User: The target is the protein component of ribonuclease P, from a bacterium of the candidate phyla. Where does this antibody Fv sit on it?

Target: MLAAQNRLSKKTDFDAVLRGRARFTSKALYMKARPNKREVSRIGIMISKKVAKSAVTRNRIRRIIREEIGERIGDTRRECDMVFVGLPGLEKLSATEIRETTAKLIKEARVLC

Starting Fv: VH: EVQLVQSGAEVKKPGASVKVSCKASGYTFTNNYVYWVRQAPGQGLEWIGEISFKKGKTNFNEKFKSRATLTVDTSTSTAYLELSSLRSEDTAVYYCARGRRFTYWGQGTLVTVSS VL: DIQMTQSPSSLSASVGDRVTITCKASQNLYWPLAWFQQKPGKAPKGLIYSVSFLESGVPSRFSGSGSGTDFTLTISSLQPEDFATYYCQQSRTLPVTFGQGTKVEIK

The two are predicted to dock like this:
């Protein structure tokens, strides 16, 4: 489970990450990152109604992604703010596929994070 | 106070091996990696490799991969670098470091390789 | 491997001088670029990470800048304790590599 200190919450922080150039994409999920001045990495997850109308479905997807990140956040090389963004089609992936895609993004992010 | 304490200086002959220890005290690190860097006399810094203290996974500078062994002992909070088939150009100060940004450094271990 | 080339290899300066050290990467870096200070007989000490962020306790006279392949460490007003060797470091790709160092000496 991803700890509270590792969660990005403010809209301005999400916007700052999303304005950056650093981007990693795998299937219907992408992640943007920027360095931070904190002692920990912070993670935001954006799953919009364009991905799934049901709040239950969106929350299920967020939970799968958050749990996978929580298992791997200690392996990052640098402190970053990271925002994971779902795209249409993400709702059609199995839980296993969502976990694998999330893990791939975190692994690729090690070049910056 | 966080400290990394390394084993003492060593004098070795060509062809021998050396094992340098690095013991952490002070508190538990959030980053699990131990880094090893060396510095030949009058020269710059050279990264040897790294080991995950928690998982034991290693990454090596290819230059050292065939001769270097990195291990950890979690029960004693100690990491080890073993370098085999020593040559005179391996004479250097060997440092361990910890923290994602190489924040904490050991005091260094001088290894002298001479006939 | 990403090679890091520093300029100059050494320089002489007086207390109060503005000192600029450059570092060129053989490949594009985003932000995994750091600067370290080392005094004789001591381990290196981090100064700057992610191009421009000061490590805790580092005086504001130190600053970092740059992007792509070209990066700069600046000391706005050199102090006696700043006479040391400075290294840039990339950690974007393994192996982690350092510049060859820049020795800052008292004039």
């Amino acid at each position: 489970m991803l700890a509270a200190q590792n969660r990005l919450s403010k809209k301005t922080d999400f916007d700052a990450v999303l304005r950056g150039r650093a981007r990693f994409t795998s299937k219907a999920l992408y992640m943007k990152a920027r360095p931070n001045k904190r002692e920990v990495s912070r993670i935001g997850i954006m799953i919009s109604k364009k991905v799934a109308k049901s709040a239950v479905t969106r929350n299920r997807i967020r939970r799968i992604i958050r749990e996978e990140i929580g298992e791997r956040i200690g392996d990052t090389r640098r402190e970053c703010d990271m925002v994971f963004v779902g795209l249409p089609g993400l709702e059609k992936l199995s839980a296993t596929e969502i976990r694998e895609t999330t893990a791939k993004l975190i692994k690729e992010a090690r070049v910056l994070c | 106070e966080v400290q990394l304490v390394q084993s003492g200086a060593e004098v070795k002959k060509p062809g021998a091996s050396v094992k340098v220890s690095c013991k952490a005290s002070g508190y538990t690190f959030t980053n699990n990696y131990v880094y090893w860097v060396r510095q030949a006399p009058g020269q710059g810094l050279e990264w040897i490799g790294e080991i995950s203290f928690k998982k034991g996974k290693t990454n090596f500078n290819e230059k050292f991969k065939s001769r270097a062994t990195l291990t950890v002992d979690t029960s004693t909070s100690t990491a080890y670098l073993e370098l085999s088939s020593l040559r005179s150009e391996d004479t250097a100060v060997y440092y361990c470091a910890r923290g994602r940004r190489f924040t904490y450094w050991g005091q260094g271990t001088l290894v002298t390789v001479s006939s | 491997d990403i090679q890091m080339t520093q300029s100059p290899s050494s320089l002489s300066a007086s207390v109060g001088d503005r000192v600029t050290i450059t570092c060129k990467a053989s490949q594009n870096l985003y932000w995994p670029l750091a600067w370290f200070q080392q005094k004789p007989g001591k381990a290196p000490k981090g100064l700057i990470y992610s191009v421009s962020f000061l490590e805790s306790g580092v005086p504001s006279r130190f600053s970092g800048s740059g992007s792509g392949t070209d990066f700069t460490l600046t000391i706005s007003s050199l102090q006696p304790e700043d006479f040391a060797t400075y290294y840039c470091q990339q950690s974007r790709t393994l192996p982690v590599t350092f510049g060859q160092g820049t020795k800052v000496e008292i004039k």

Model: The site centers on the target's charged stretch from D75 to C80, together with A22, A33 to E39 and the C-terminal R110 to C113. VH mainly supplies salt bridges and hydrogen bonds, and VL most of the packing. Numbering is sequential along each chain. All interfaces here are modelled, and the binding effects are predicted from them, not measured.

User: What happens with VH K55->R and VL V96->F?

Model: VH K55 forms a salt bridge with target D75, and VL V96 grazes target R77. The predicted effect is positive, so this mutant becomes the working design. VH R55 keeps the bridge and hydrogen-bonds to the target's E71 backbone, despite lying near its R72. VL F96 and VH Y33 rest against target R77, and VH K54 pairs with target E71. Either replacement could be responsible.

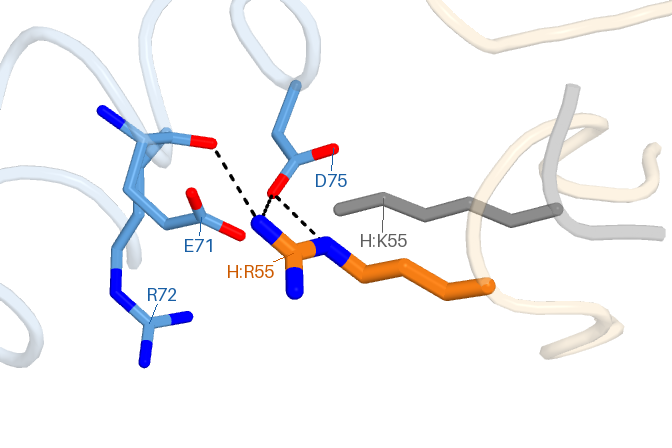
VH K55->R near target E71, R72 and D75, with the old side chain gray, the new one orange and target residues blue. The close-ups each come from a single predicted structure, whose polar contacts are dashed; some don't hold up in repeat predictions, and the text doesn't count them.

User: And VL R92->Y?

Model: The arginine lies against target V111. The predicted effect is neutral, and the working design stands. Tyrosine also reaches target L112, and VH N31 gains a hydrogen bond to the target's T76 backbone, but these additions seem to count for little.

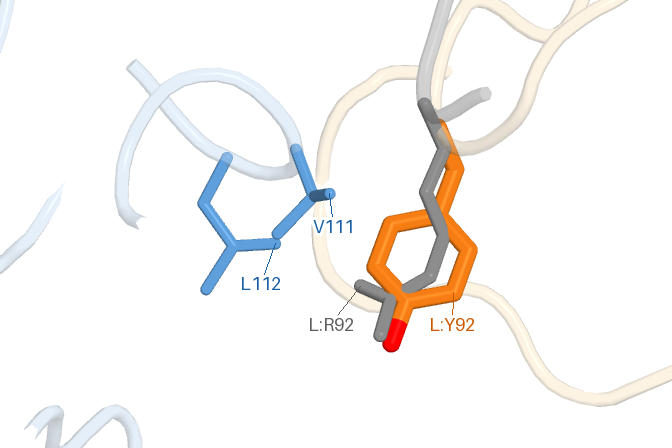
VL R92->Y beside target V111 and L112.

User: What about VH N31->G and Y35->Q with VL Y30->N and W31->F?

Model: VH N31 skims target G74 and T76, VH Y35 skims target R77, and VL Y30 leans on target L112. VL W31 nestles among target A22, A33, R34, P35, C80 and L112, hydrogen-bonding to the L112 backbone. Here the predicted effect is strongly negative, and the mutant cannot be placed reliably. Phenylalanine lacks tryptophan's size and ring NH, a plausible cause, though four residues change at once.

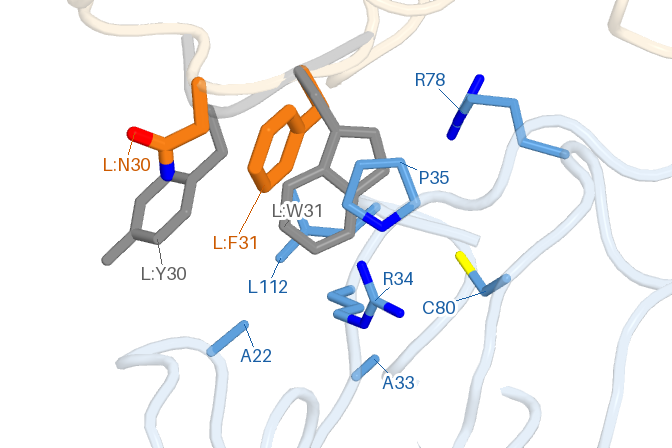
VL W31->F and Y30->N, overlaid on the working design's pose, with target A22, P35 and L112.

User: Suppose VH takes N32->D, R55->K and R100->S, and VL takes F53->L.

Model: In VH, N32 hydrogen-bonds to target G74 and D75, and R55 engages target E71 and D75. VH R100 hydrogen-bonds to the target's I73 and T76, runs along its R77 to E79, and pairs with E79. VL F53 covers target P35, N36 and K37.

The predicted effect is strongly negative. VH D32 only brushes target G74, VH K55 keeps just the D75 bridge, and VH S100 offers only a hydrogen bond to target E79. VL L53 reaches only target K37, while VH Y33 and K54 lose target D75 and E71, respectively. Any of these losses might contribute.

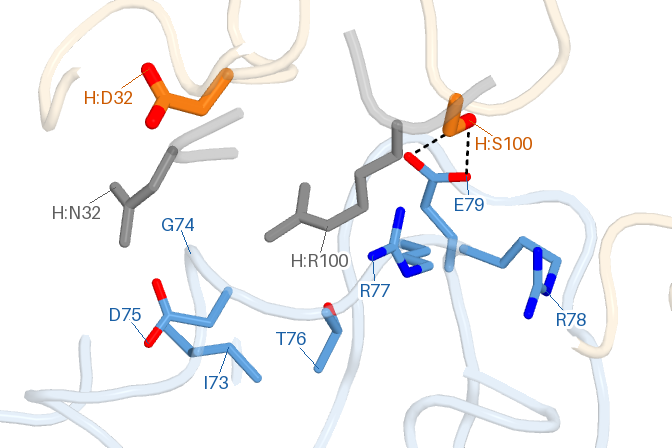
VH R100->S and N32->D along target I73 to E79.

User: What if the same VH N32->D, R55->K and R100->S come with VL R92->Y instead?

Model: The VH residues start with the contacts just described, and VL R92 touches target V111. This time the predicted effect is neutral, and the mutant is not adopted. The VH losses recur, while VL Y92 adds target L112, VL S50 meets target P35, and VH N31 hydrogen-bonds to the target's R77 backbone. The contrast suggests that losing the broad ring of VL F53 hurts the previous mutant, although VL Y92 may be compensating here.

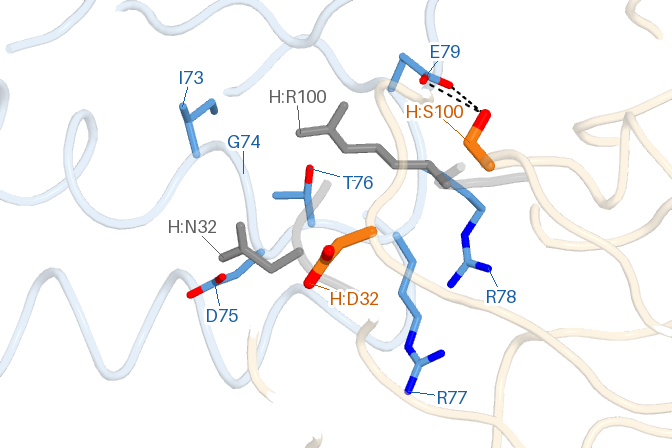
VH R100->S and N32->D facing target I73 to E79.

User: How does VH R101->K fare?

Model: This arginine makes a salt bridge with target E79. The predicted effect is negligible, so arginine stays. The shorter lysine hardly reaches target E39 and E79, which suggests this bridge contributes little here.

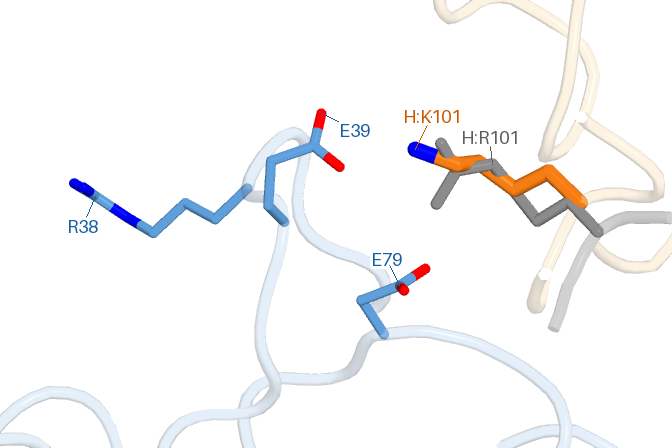
VH R101->K near target R38, E39 and E79.

User: And VH T30->I with VL P32->Y, Y49->S and S91->I?

Model: VH T30 grazes target G74, and VL Y49, in the framework, grazes target N36 and K37. VL P32 sits against target R78 and L112, while VL S91 hydrogen-bonds to that arginine through both backbone and side chain. A strongly negative effect is predicted, with no dependable model of the complex. Bulkier residues may crowd target R78, and isoleucine has no hydroxyl to offer it, but no single cause is isolated.

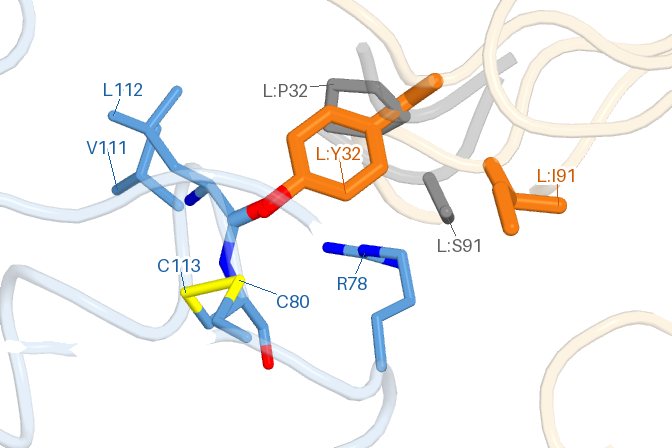
VL P32->Y and S91->I around target R78, C80 and L112.

User: What do VL W31->F and P32->W do?

Model: VL W31 fills the patch between target A22, P35 and L112, and VL P32 touches target R78 and L112. The predicted effect is sharply negative, and the Fv's placement becomes uncertain. Apparently a tryptophan one position along cannot stand in for the original, and it may itself be too large there.

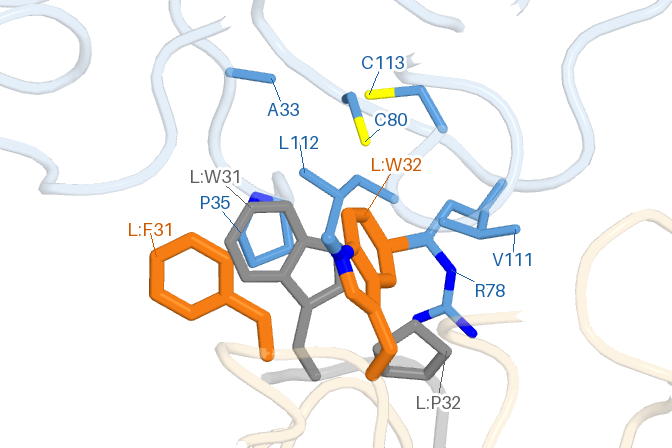
VL W31->F and P32->W among target P35, R78, C80 and L112.

User: What about VH R55->S and R100->D?

Model: These arginines form salt bridges with target D75 and E79, respectively, plus hydrogen bonds to nearby target backbone. The predicted effect is strongly negative, and no trustworthy arrangement emerges. Neither new residue can keep its bridge, and aspartate would probably repel target E79.

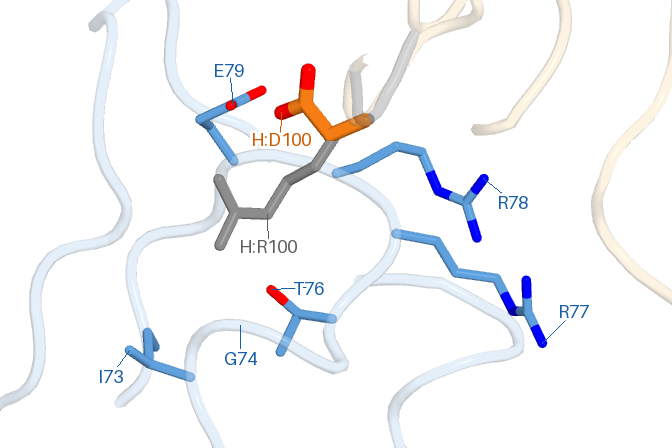
VH R100->D, overlaid on the working design's pose, near target T76 to E79.

User: And VH N31->L, R55->K and R100->K with VL E55->H?

Model: VH N31 skims target G74 and T76, VH R55 engages target E71 and D75, and VH R100 contacts target I73 and T76 to E79. VL E55 has no consistent contact. The predicted effect is positive, and all four replacements enter the working design.

VH K100 retains hydrogen bonds to the target's T76, contact with its R77 and the bridge to its E79, while VH K55 pairs with target D75. Neither VH L31 nor VL H55 steadily touches the target. VH R101 gains a hydrogen bond to the target's R38 backbone and VL S50 meets target P35, but VH N32 loses target G74 and D75. This mix does not clearly explain the gain.

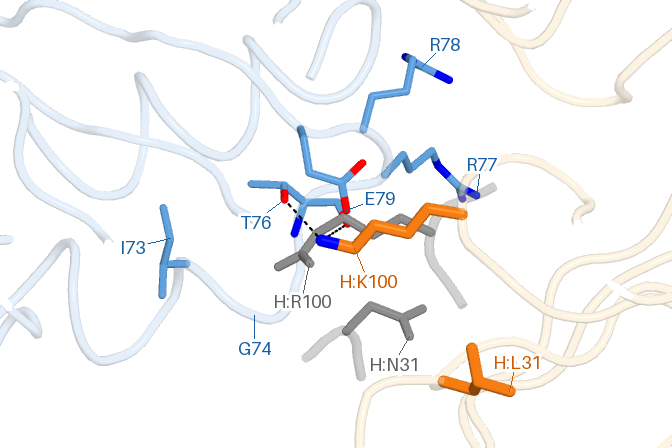
VH R100->K and N31->L near target G74 and T76 to E79.

User: How about VL P32->V with R92->Y?

Model: The proline touches target R78 and L112, and the arginine target V111. With a neutral predicted effect, neither replacement is kept. Valine preserves the proline's contacts, probably because it is similarly compact, and tyrosine again adds target L112 without evident benefit.

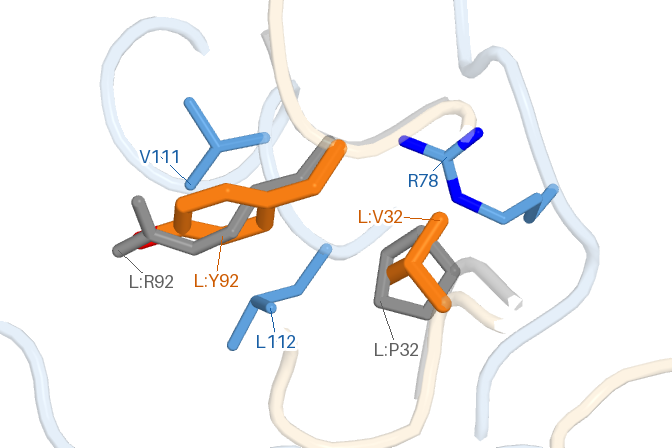
VL P32->V and R92->Y beside target R78, V111 and L112.

User: What does VL Y30->E do?

Model: The tyrosine currently rests on target A22 and L112. The predicted effect is positive, and glutamate joins the working design. It touches only target L112, so contacts alone do not explain this. Its charge may suit the basic target surface, which includes nearby R21.

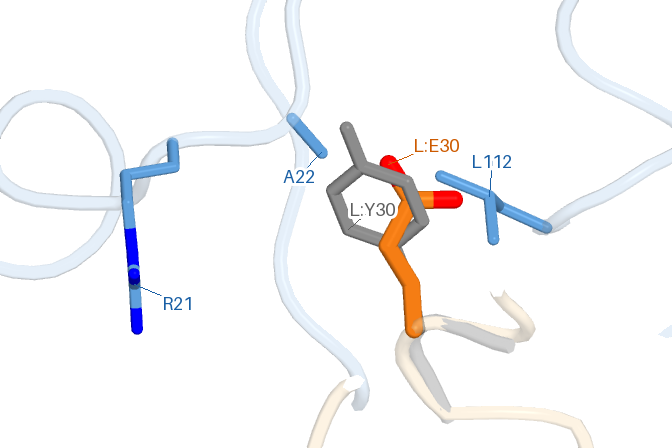
VL Y30->E near target R21, A22 and L112.

User: And VH R101->D with VL W31->T?

Model: VH R101 engages the target's E79 and R38 backbone, while VL W31 occupies its patch by target P35 and L112. The predicted effect is strongly negative, leaving no reliable picture of the interface. Threonine is probably too small for the patch, and aspartate may repel target E79; either could suffice.

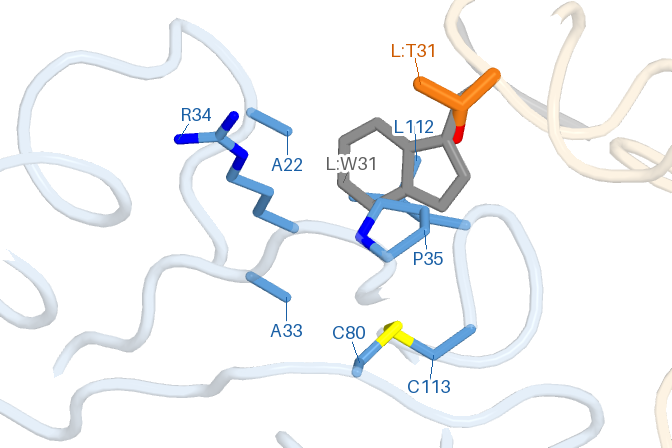
VL W31->T among target A22, P35, C80 and L112.

User: What happens with VH K100->D and VL P32->V?

Model: VH K100 contacts target T76, R77 and E79, and VL P32 contacts target R78 and L112. A large negative effect is predicted. VH D100 loses target T76 and R77 and presses against the like-charged E79. Elsewhere, VH Y33 meets target R77, VL R92 meets target L112, and VH K57 approaches the like-charged target R110. Valine keeps the proline's contacts and is tolerated in an earlier mutant, so aspartate is the likelier cause.

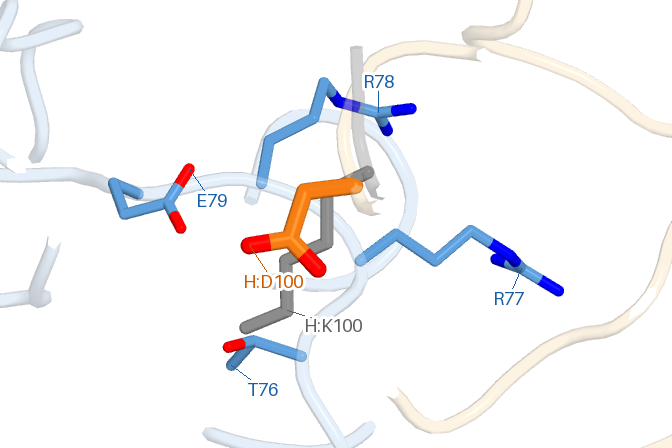
VH K100->D beside target T76 to E79.

User: What about VH E50->G with VL L29->Y, E30->D and F96->Y?

Model: VH E50 forms a salt bridge with target R77, against which VL F96 also lies. VL E30 touches target L112, and VL L29 only brushes it. The predicted effect is strongly negative, and the complex cannot be modelled with confidence. Removing the charge partner of target R77 may matter, but the replacements cannot be separated.

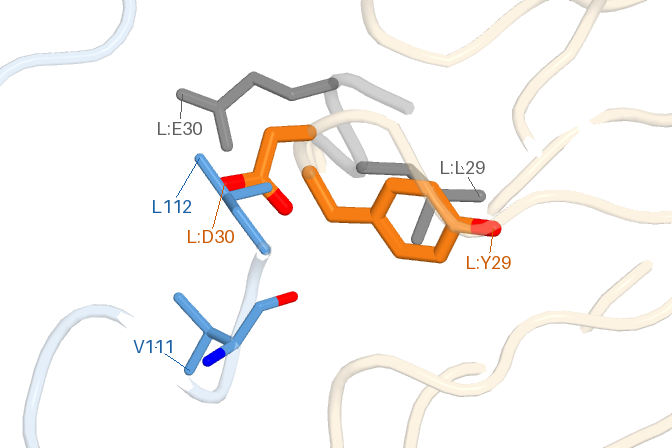
VL E30->D and L29->Y, overlaid on the working design's pose, near target V111 and L112.

User: Which design is best overall?

Model: The working design carrying VH N31->L and R100->K with VL Y30->E, E55->H and V96->F, with VH position 55 back at lysine. Relative to the start, the predicted effect is strongly positive, and the interface is modelled confidently.

Final Fv: VH: EVQLVQSGAEVKKPGASVKVSCKASGYTFTLNYVYWVRQAPGQGLEWIGEISFKKGKTNFNEKFKSRATLTVDTSTSTAYLELSSLRSEDTAVYYCARGKRFTYWGQGTLVTVSS VL: DIQMTQSPSSLSASVGDRVTITCKASQNLEWPLAWFQQKPGKAPKGLIYSVSFLHSGVPSRFSGSGSGTDFTLTISSLQPEDFATYYCQQSRTLPFTFGQGTKVEIK

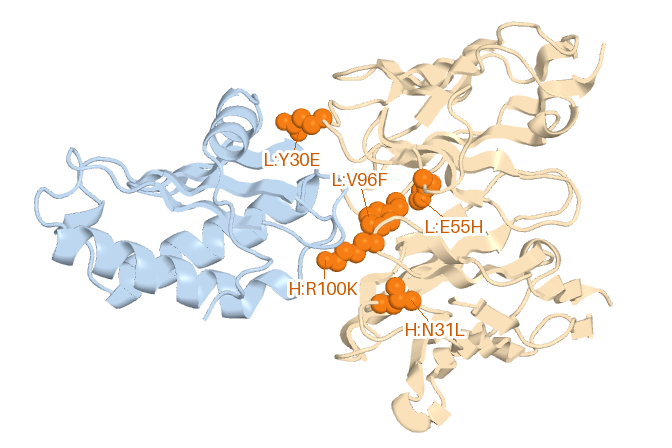
The final complex, with the target pale blue, the Fv pale orange and side chains that differ from the start as orange spheres.

User: So what does this target want from a binder?

Model: In VL, the predictions favor tryptophan at 31 for the patch between target P35 and L112, and phenylalanine at 53 over target P35 to K37. They also favor a compact residue at VL 32 and serine at VL 91 beside target R78, and glutamate over tyrosine at VL 30.

Along the charged stretch, the favored design meets target R77 with VH E50 and VL F96, target D75 with a basic residue at VH 55, and target E79 with basic residues at VH 100 and 101, although serine at VH 100 is tolerated in one combination.

The predictions argue against aspartate facing target E79, smaller residues in place of VL W31 or F53, and bulky rings at VL 32. Apart from the preference at VL 30, these lessons are inferred mostly from combined replacements.